A shallow protein surface that mixes small residues with charged ones poses a chemical problem: a binder must cover the nonpolar patches closely while giving each polar group it buries a replacement for lost water. The target here, a bacterial Pleckstrin homology domain-containing protein from Bacillales, presents such a surface along a helix and the neighboring strand and loops. All structures and effects on binding described here are computed predictions, not measurements.

Target sequence: MGRSVHFGKTDFTLRLTGLHTLLALKNTITIPYQSIKHVEVGSFVPPTWMLRMPGTSFGPLNIYEGSFQHRNEWYFLSFAQTDSLLILEVEGHAKYQHVIVQLENPTEVAATLRKYLRDQKAP

Starting binder sequence: DEEFEREFREEIMRQLRFNFRLMIRILAESEDGEEAAEAMEAARELYQRLRARMAQEMSLEELRQAAREAEELQRHIIRERRRLRHHHQ

The binder, an 89-residue minibinder, meets the target with its first and third helices. Each step mutates the parent, the best design so far, and is judged against it.

The first step, F4Y, changes the binder's Phe4, which lies in helix 1 against the target's Glu108, Ala111, Thr112 and Lys115. The mutation is predicted to loosen binding greatly, and the parent stays. No reliable complex emerges. Tyrosine adds only a hydroxyl, so the site may lack room or a partner for that group.

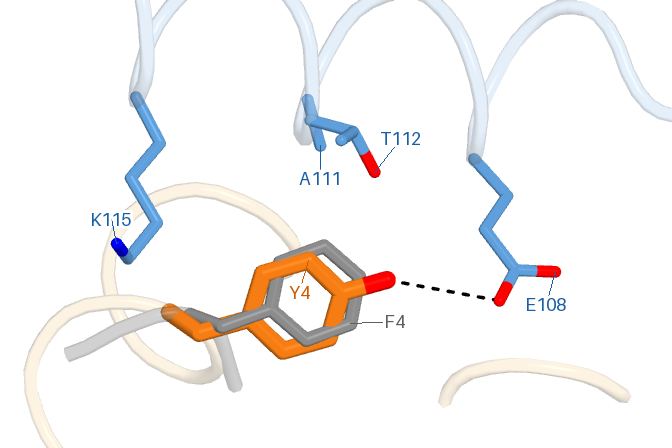
F4Y beside the target's Glu108, Ala111, Thr112 and Lys115, with the old side chain gray, the new one orange and target residues blue. The close-ups each come from a single predicted structure, whose polar contacts are dashed; the text follows the consensus of the predictions, so the two can differ.

F4R/E7S replaces the same ring along with the binder's Glu7, which touches the target's Ala111 and Arg114 and forms a salt bridge with Arg118. In this binder, the pair sharply reduces predicted binding and is dropped. The docking becomes uncertain, perhaps because a positive charge arrives and a negative one leaves beside a basic stretch of the target.

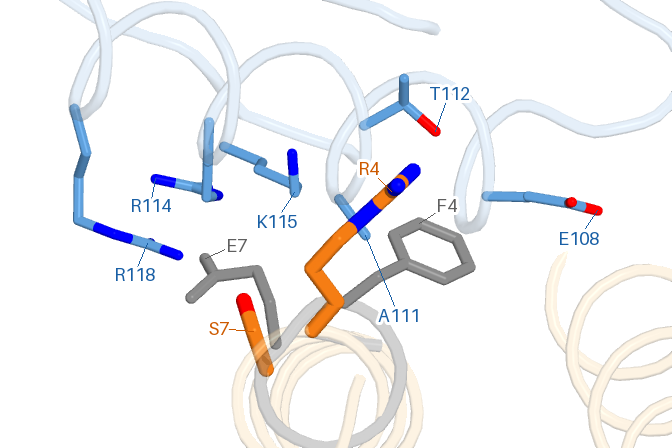
F4R/E7S overlaid on the parent's pose, near the target's Ala111, Arg114, Lys115 and Arg118.

R64N/Q74E moves to helix 3, where the binder's Arg64 pairs with the target's Glu108, and Gln74 touches the target's Asp83 and hydrogen-bonds to the Ser84 backbone. Following these mutations, modelled binding is much reduced, so neither is kept. No dependable structure results. Losing the salt bridge or placing a carboxylate near Asp83 could be responsible.

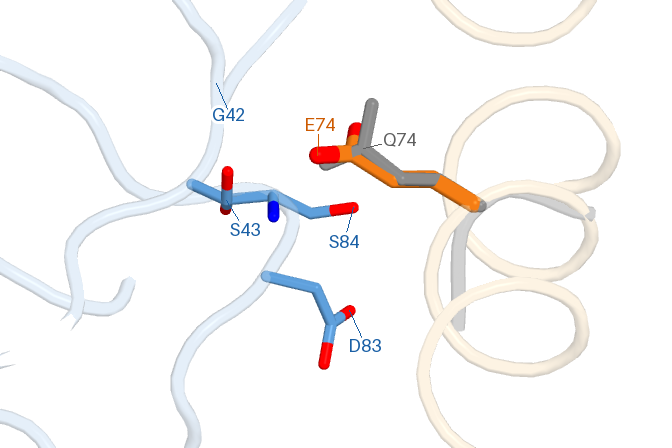
Q74E overlaid on the parent's pose, near the target's Ser43, Asp83 and Ser84.

F8N/E11Y alters two central residues of helix 1. Phe8 covers the target's Thr107, Glu108 and Ala111, while Glu11 contacts the target's Thr107 and Ala110 and pairs with Arg114. On this prediction, binding would be far weaker, and the parent stands. The model cannot settle on a complex, plausibly because nonpolar cover and a charge pair vanish together.

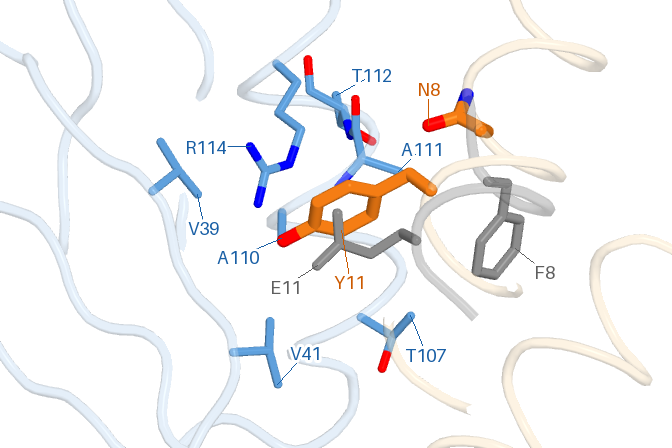
F8N/E11Y overlaid on the parent's pose, near the target's Thr107, Ala110, Ala111 and Arg114.

F4L/E7R returns to the binder's ring over target Thr112 and its salt bridge to target Arg118. These mutations loosen predicted binding severely and are discarded. The binder's placement is unresolved. Arg7 would face two target arginines, making repulsion a likely factor, though the smaller Leu4 may also contribute.

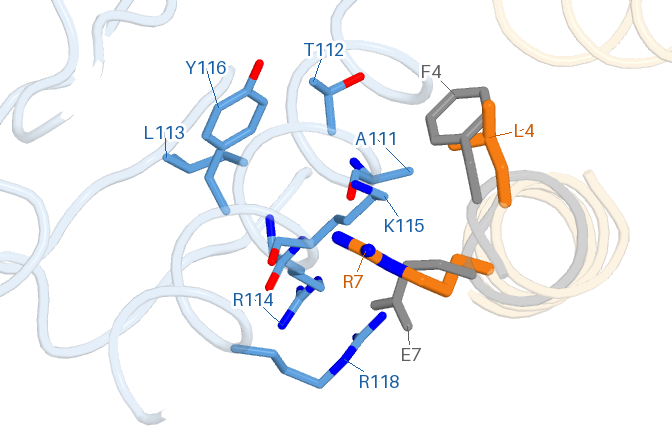
F4L/E7R overlaid on the parent's pose, near the target's Thr112, Arg114, Lys115 and Arg118.

D1Y/I78K changes opposite ends of the interface. The binder's terminal Asp1 grazes the target's Lys115, and Ile78 in helix 3 rests on the target's Asp83. The pair greatly reduces computed binding and is set aside. Lysine might seem a natural partner for Asp83, but no trustworthy complex forms, and the old contacts do not explain why.

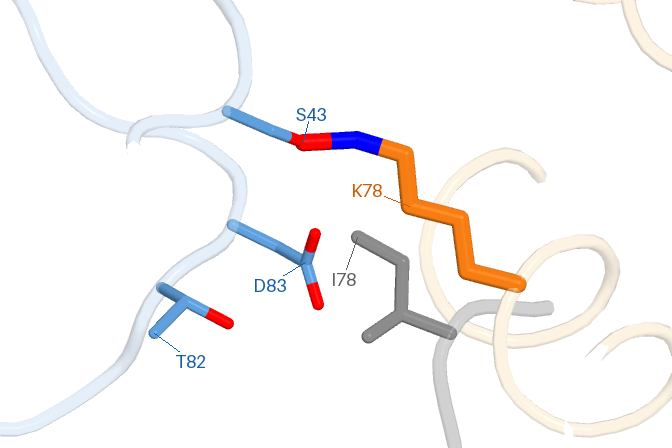
I78K near the target's Ser43, Thr82 and Asp83.

F8L/R82E exchanges the binder's ring over target Thr107, Glu108 and Ala111 for leucine, and reverses a helix 3 charge that has no steady target contact. Predicted binding is enhanced, and this variant becomes the parent. Leu8 covers the same three residues, while the binder's Glu3 and Glu7 now reach the target's Lys115 and Phe4 loses it. Leucine may let the helices sit together more comfortably. Glu82 still makes no steady contact, but an indirect contribution cannot be excluded.

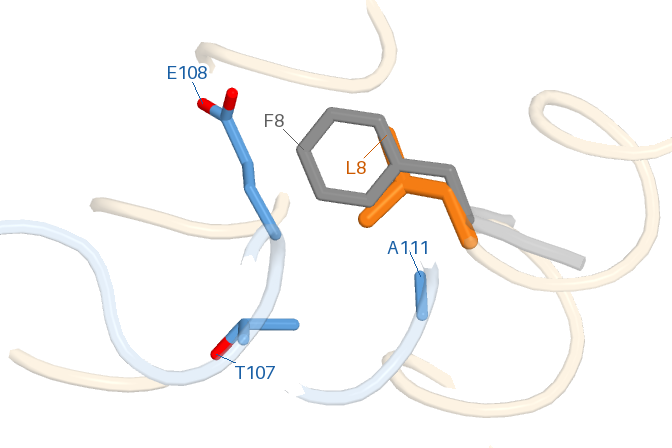
F8L against the target's Thr107, Glu108 and Ala111.

Q74N shortens the binder's Gln74, which in this parent touches the target's Gly42 and bonds to the Ser84 backbone. On this prediction, binding would be about the same, so glutamine stays. Asn74 gives up Gly42 but keeps the hydrogen bond, suggesting that the amide matters more than its reach.

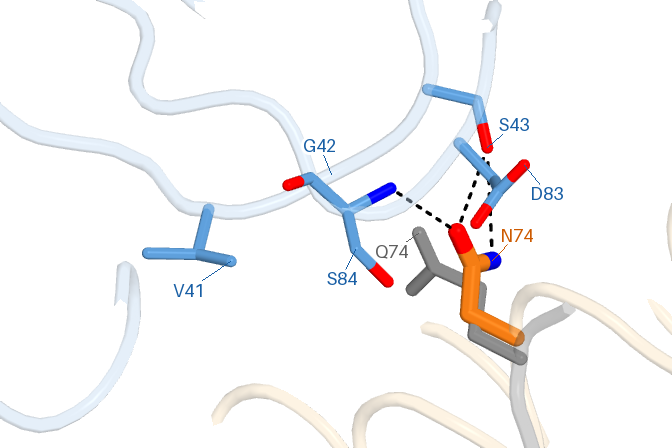
Q74N near the target's Gly42, Ser43, Asp83 and Ser84.

I12H/E71L combines a binder residue that only brushes target Thr107 with a well-connected one. Glu71 in helix 3 lies against the target's Ser84 and Pro106, bonds through its backbone to Ser84, and hydrogen-bonds to both backbone and side chain of Thr107. The mutations are predicted to loosen binding drastically and are rejected. No credible docking remains. Leucine cannot accept the Thr107 bonds, a likely cost, although His12 is not tested separately.

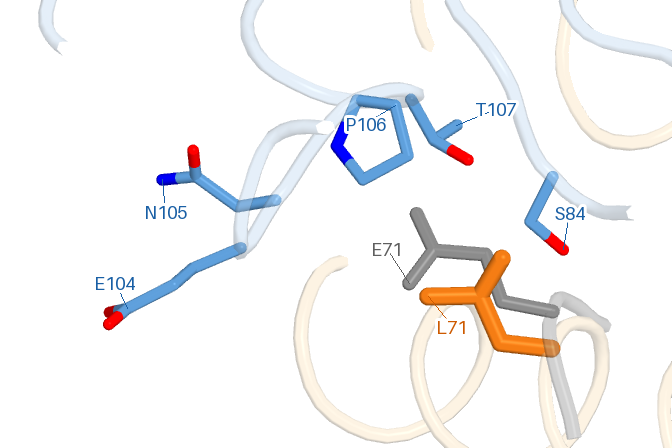
E71L overlaid on the parent's pose, near the target's Ser84, Pro106 and Thr107.

E7D/E71K shortens the binder's salt-bridge partner for target Arg118 and reverses the charge that bonds to target Thr107. In this binder, the pair reduces modelled binding heavily, and the parent is retained. Again the complex is ill defined. Lysine, like leucine, offers no side-chain acceptor, which fits a need for one at position 71, but Asp7 may share the blame.

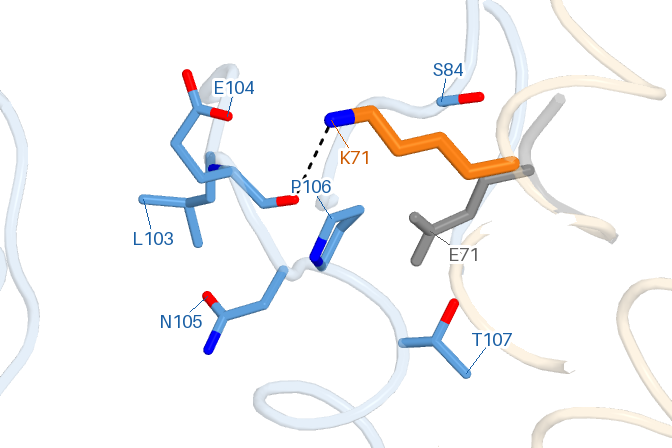
E71K near the target's Ser84, Asn105, Pro106 and Thr107.

I78V removes one carbon from the binder side chain resting on the target's Asp83. Following this mutation, computed binding is enhanced, and Val78 joins the parent. Valine keeps the Asp83 contact, while the binder's Phe18 now touches the target's Ser43 and Gln74 hydrogen-bonds to it. The smaller residue probably lets this edge of the binder settle closer.

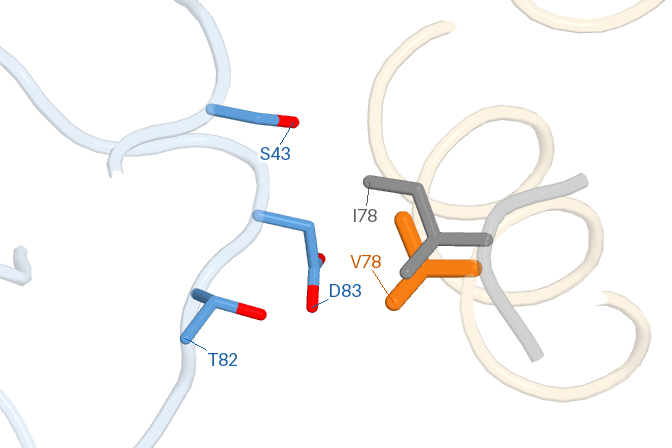
I78V near the target's Ser43, Thr82 and Asp83.

E11Y now appears alone, replacing the binder glutamate that lies on target Thr107 and Ala110 and pairs with Arg114. It would make predicted binding far weaker and is not adopted. The model finds no convincing complex, presumably because a bulky, neutral ring suits this spot poorly. This mutation could by itself account for the result of F8N/E11Y.

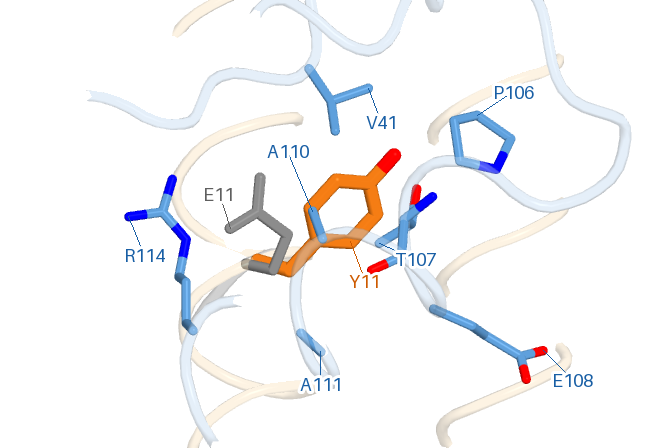
E11Y overlaid on the parent's pose, near the target's Thr107, Ala110, Ala111 and Arg114.

E3V/L8F removes the binder's Glu3 from beside the like-charged target Asp119 and restores the ring over target Thr107, Glu108 and Ala111. The pair loosens predicted binding, leaving the parent in place. Val3 has no lasting contact, and Phe8 touches the same residues as leucine did. The result agrees with a preference for Leu8, but the loss of Glu3 could also matter.

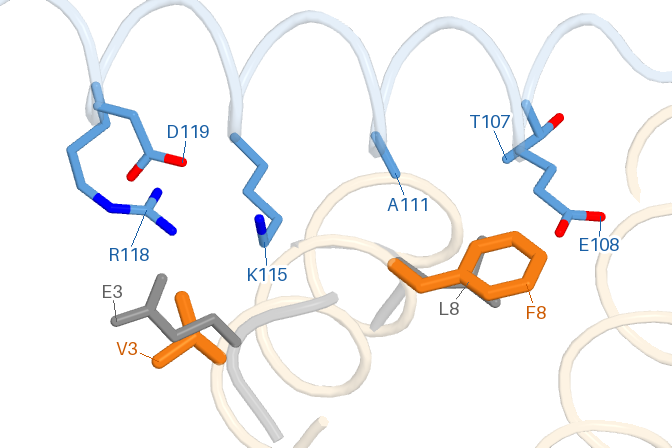
E3V/L8F near the target's Thr107, Glu108, Ala111, Lys115 and Asp119.

F18Y adds a hydroxyl to the helix 1 ring that lies on the target's Gly42 and Ser43. In this binder, it boosts predicted binding and is carried forward. Tyr18 contacts the target's Glu40 and Gly42 and hydrogen-bonds to the Ser43 backbone. The binder's Glu11 gains packing against target Ala111 and Arg114, while Phe4 leaves Ala111 and Gln74 loses its bond to the Ser43 side chain. The addition that was so costly at position 4 probably helps here because it finds a partner.

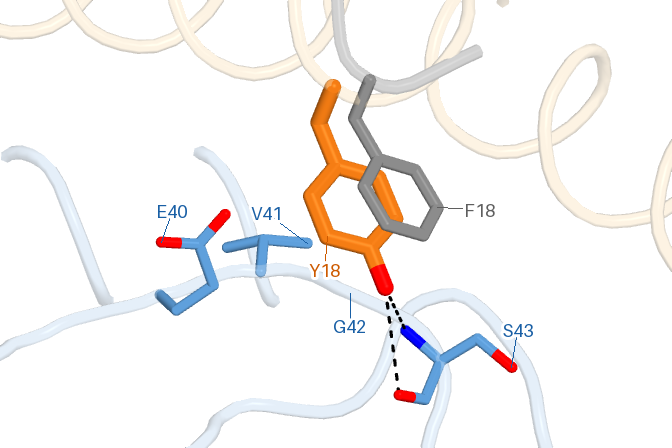
F18Y beside the target's Glu40, Val41, Gly42 and Ser43.

E7M removes the charge from the binder's Glu7, which lies along target Ala111, Arg114 and Lys115 and pairs with Arg118. Modelled binding is essentially unaltered, and Glu7 stays. Met7 still lies against Arg114 and Lys115, so the salt bridge seems dispensable when a long side chain packs there. The serine, arginine and aspartate tried earlier were short or positive, but each came with a second mutation.

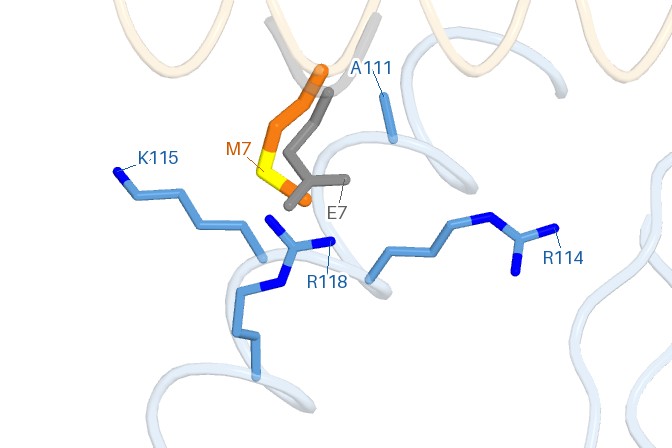
E7M near the target's Ala111, Arg114, Lys115 and Arg118.

E11N/Y18F changes the binder's partner for target Arg114 and removes the hydroxyl that bonds to target Ser43. On this prediction, binding would be much weaker, and both are dropped. Asn11 hydrogen-bonds to Arg114 and the Thr107 backbone but loses the salt bridge and the packing, while Phe18 returns to its earlier contacts. Undoing F18Y should cost something, and the shorter, neutral Asn11 probably adds to the loss.

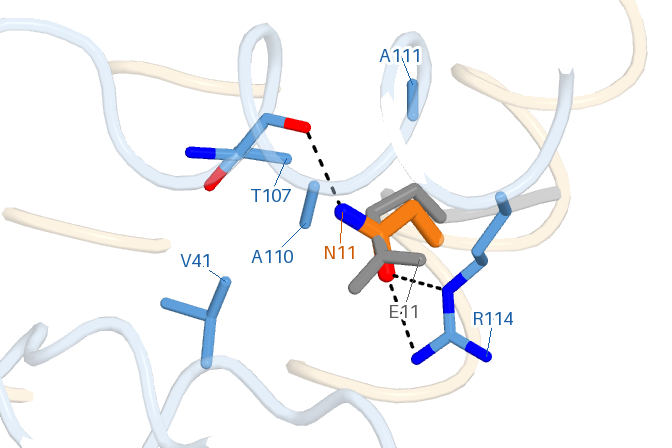
E11N near the target's Thr107, Ala110, Ala111 and Arg114.

R14K/Q74L alters the binder's Arg14, which lies against the like-charged target Arg114, and Gln74, which now touches target Gly42 and bonds to the Ser43 and Ser84 backbones. These mutations greatly loosen computed binding, so the parent holds. No reliable arrangement is found. Leucine lacks the amide that the tolerated asparagine kept, a plausible cause, though Lys14 may contribute.

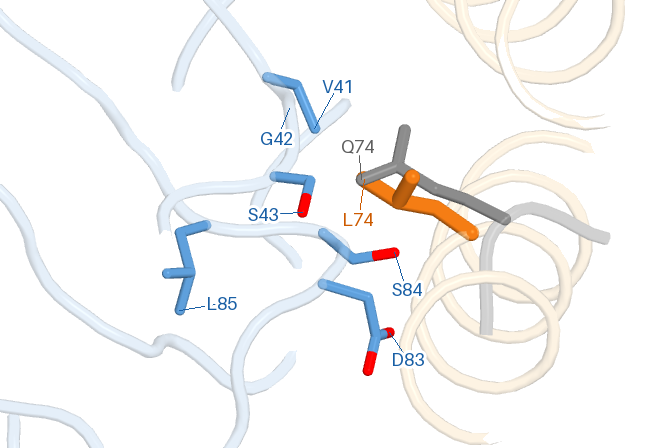
Q74L overlaid on the parent's pose, near the target's Gly42, Ser43, Asp83 and Ser84.

L8I moves the branch point of the binder side chain covering target Thr107, Glu108 and Ala111. It reduces predicted binding sharply and is discarded. Ile8 only skims Glu108 and Ala111, and the binder's Asp1, Phe4 and Glu7 lose contacts with target Lys115, Thr112 and Arg114, respectively. Branching next to the backbone probably fits this patch poorly and shifts the helix.

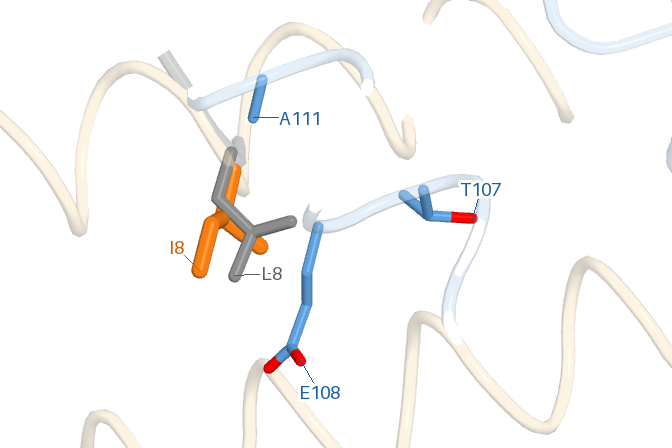
L8I near the target's Thr107, Glu108 and Ala111.

E11L/Y18L puts leucine in place of the binder's salt bridge to target Arg114 and its ring beside target Gly42 and Ser43. Following these mutations, predicted binding is reduced, and neither is kept. Leu11 still packs on the target's Ala110, Ala111 and Arg114, and the binder's Glu7 and Glu10 take up salt bridges with Arg114, perhaps cushioning the loss. Leu18 makes only glancing contact with target Glu40 and Val41 and cannot bond to Ser43.

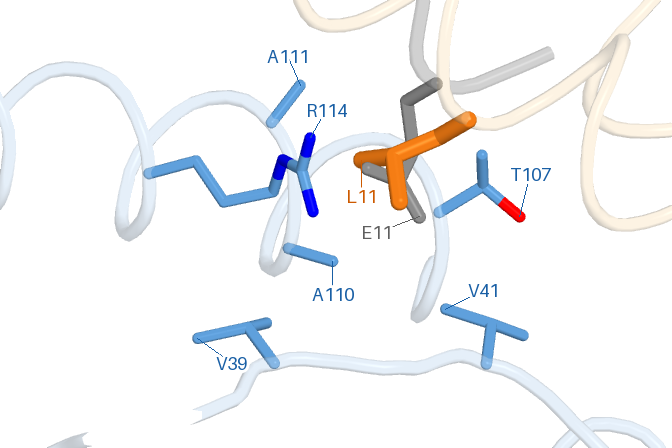
E11L near the target's Thr107, Ala110, Ala111 and Arg114.

The best design overall carries F8L/F18Y/I78V/R82E. Its modelled interface is confident, and it is predicted to bind far better than the starting design.

Final binder sequence: DEEFERELREEIMRQLRYNFRLMIRILAESEDGEEAAEAMEAARELYQRLRARMAQEMSLEELRQAAREAEELQRHIVRERERLRHHHQ

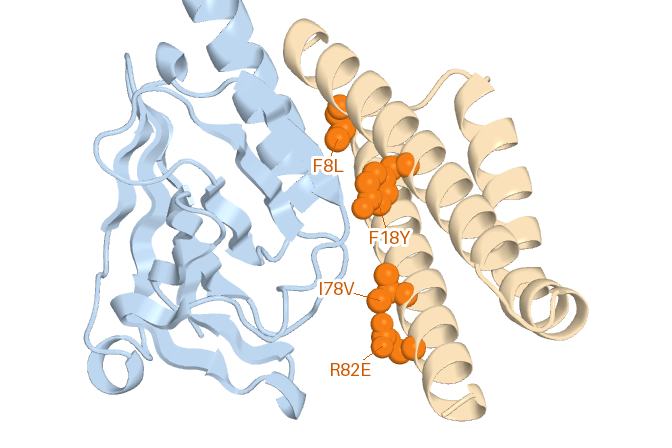
The final complex, with the target pale blue, the binder pale orange and the side chains that differ from the start as orange spheres.

Against the target's helix, the predictions favor nonpolar side chains of particular shape: phenylalanine rather than tyrosine at binder position 4, and leucine rather than isoleucine at 8, with weaker evidence for leucine over phenylalanine. They favor glutamate at 11, facing the target's Arg114, and a long side chain at 7, either glutamate or methionine.

Along the target's strand and loops, they favor hydrogen bonds to the backbone, from binder Tyr18 to Ser43 and from an amide at binder position 74 to Ser84, with a compact valine at 78 against the target's Asp83. Binder Glu71, bonded to target Thr107, and Arg64, paired with target Glu108, appear worth keeping, though both were changed only alongside other residues. The clearest things to avoid are tyrosine at 4 or 11 and isoleucine at 8. The paired mutations also caution against positive charge facing the target's arginines and against stripping the hydrogen-bonding groups from positions 71 and 74.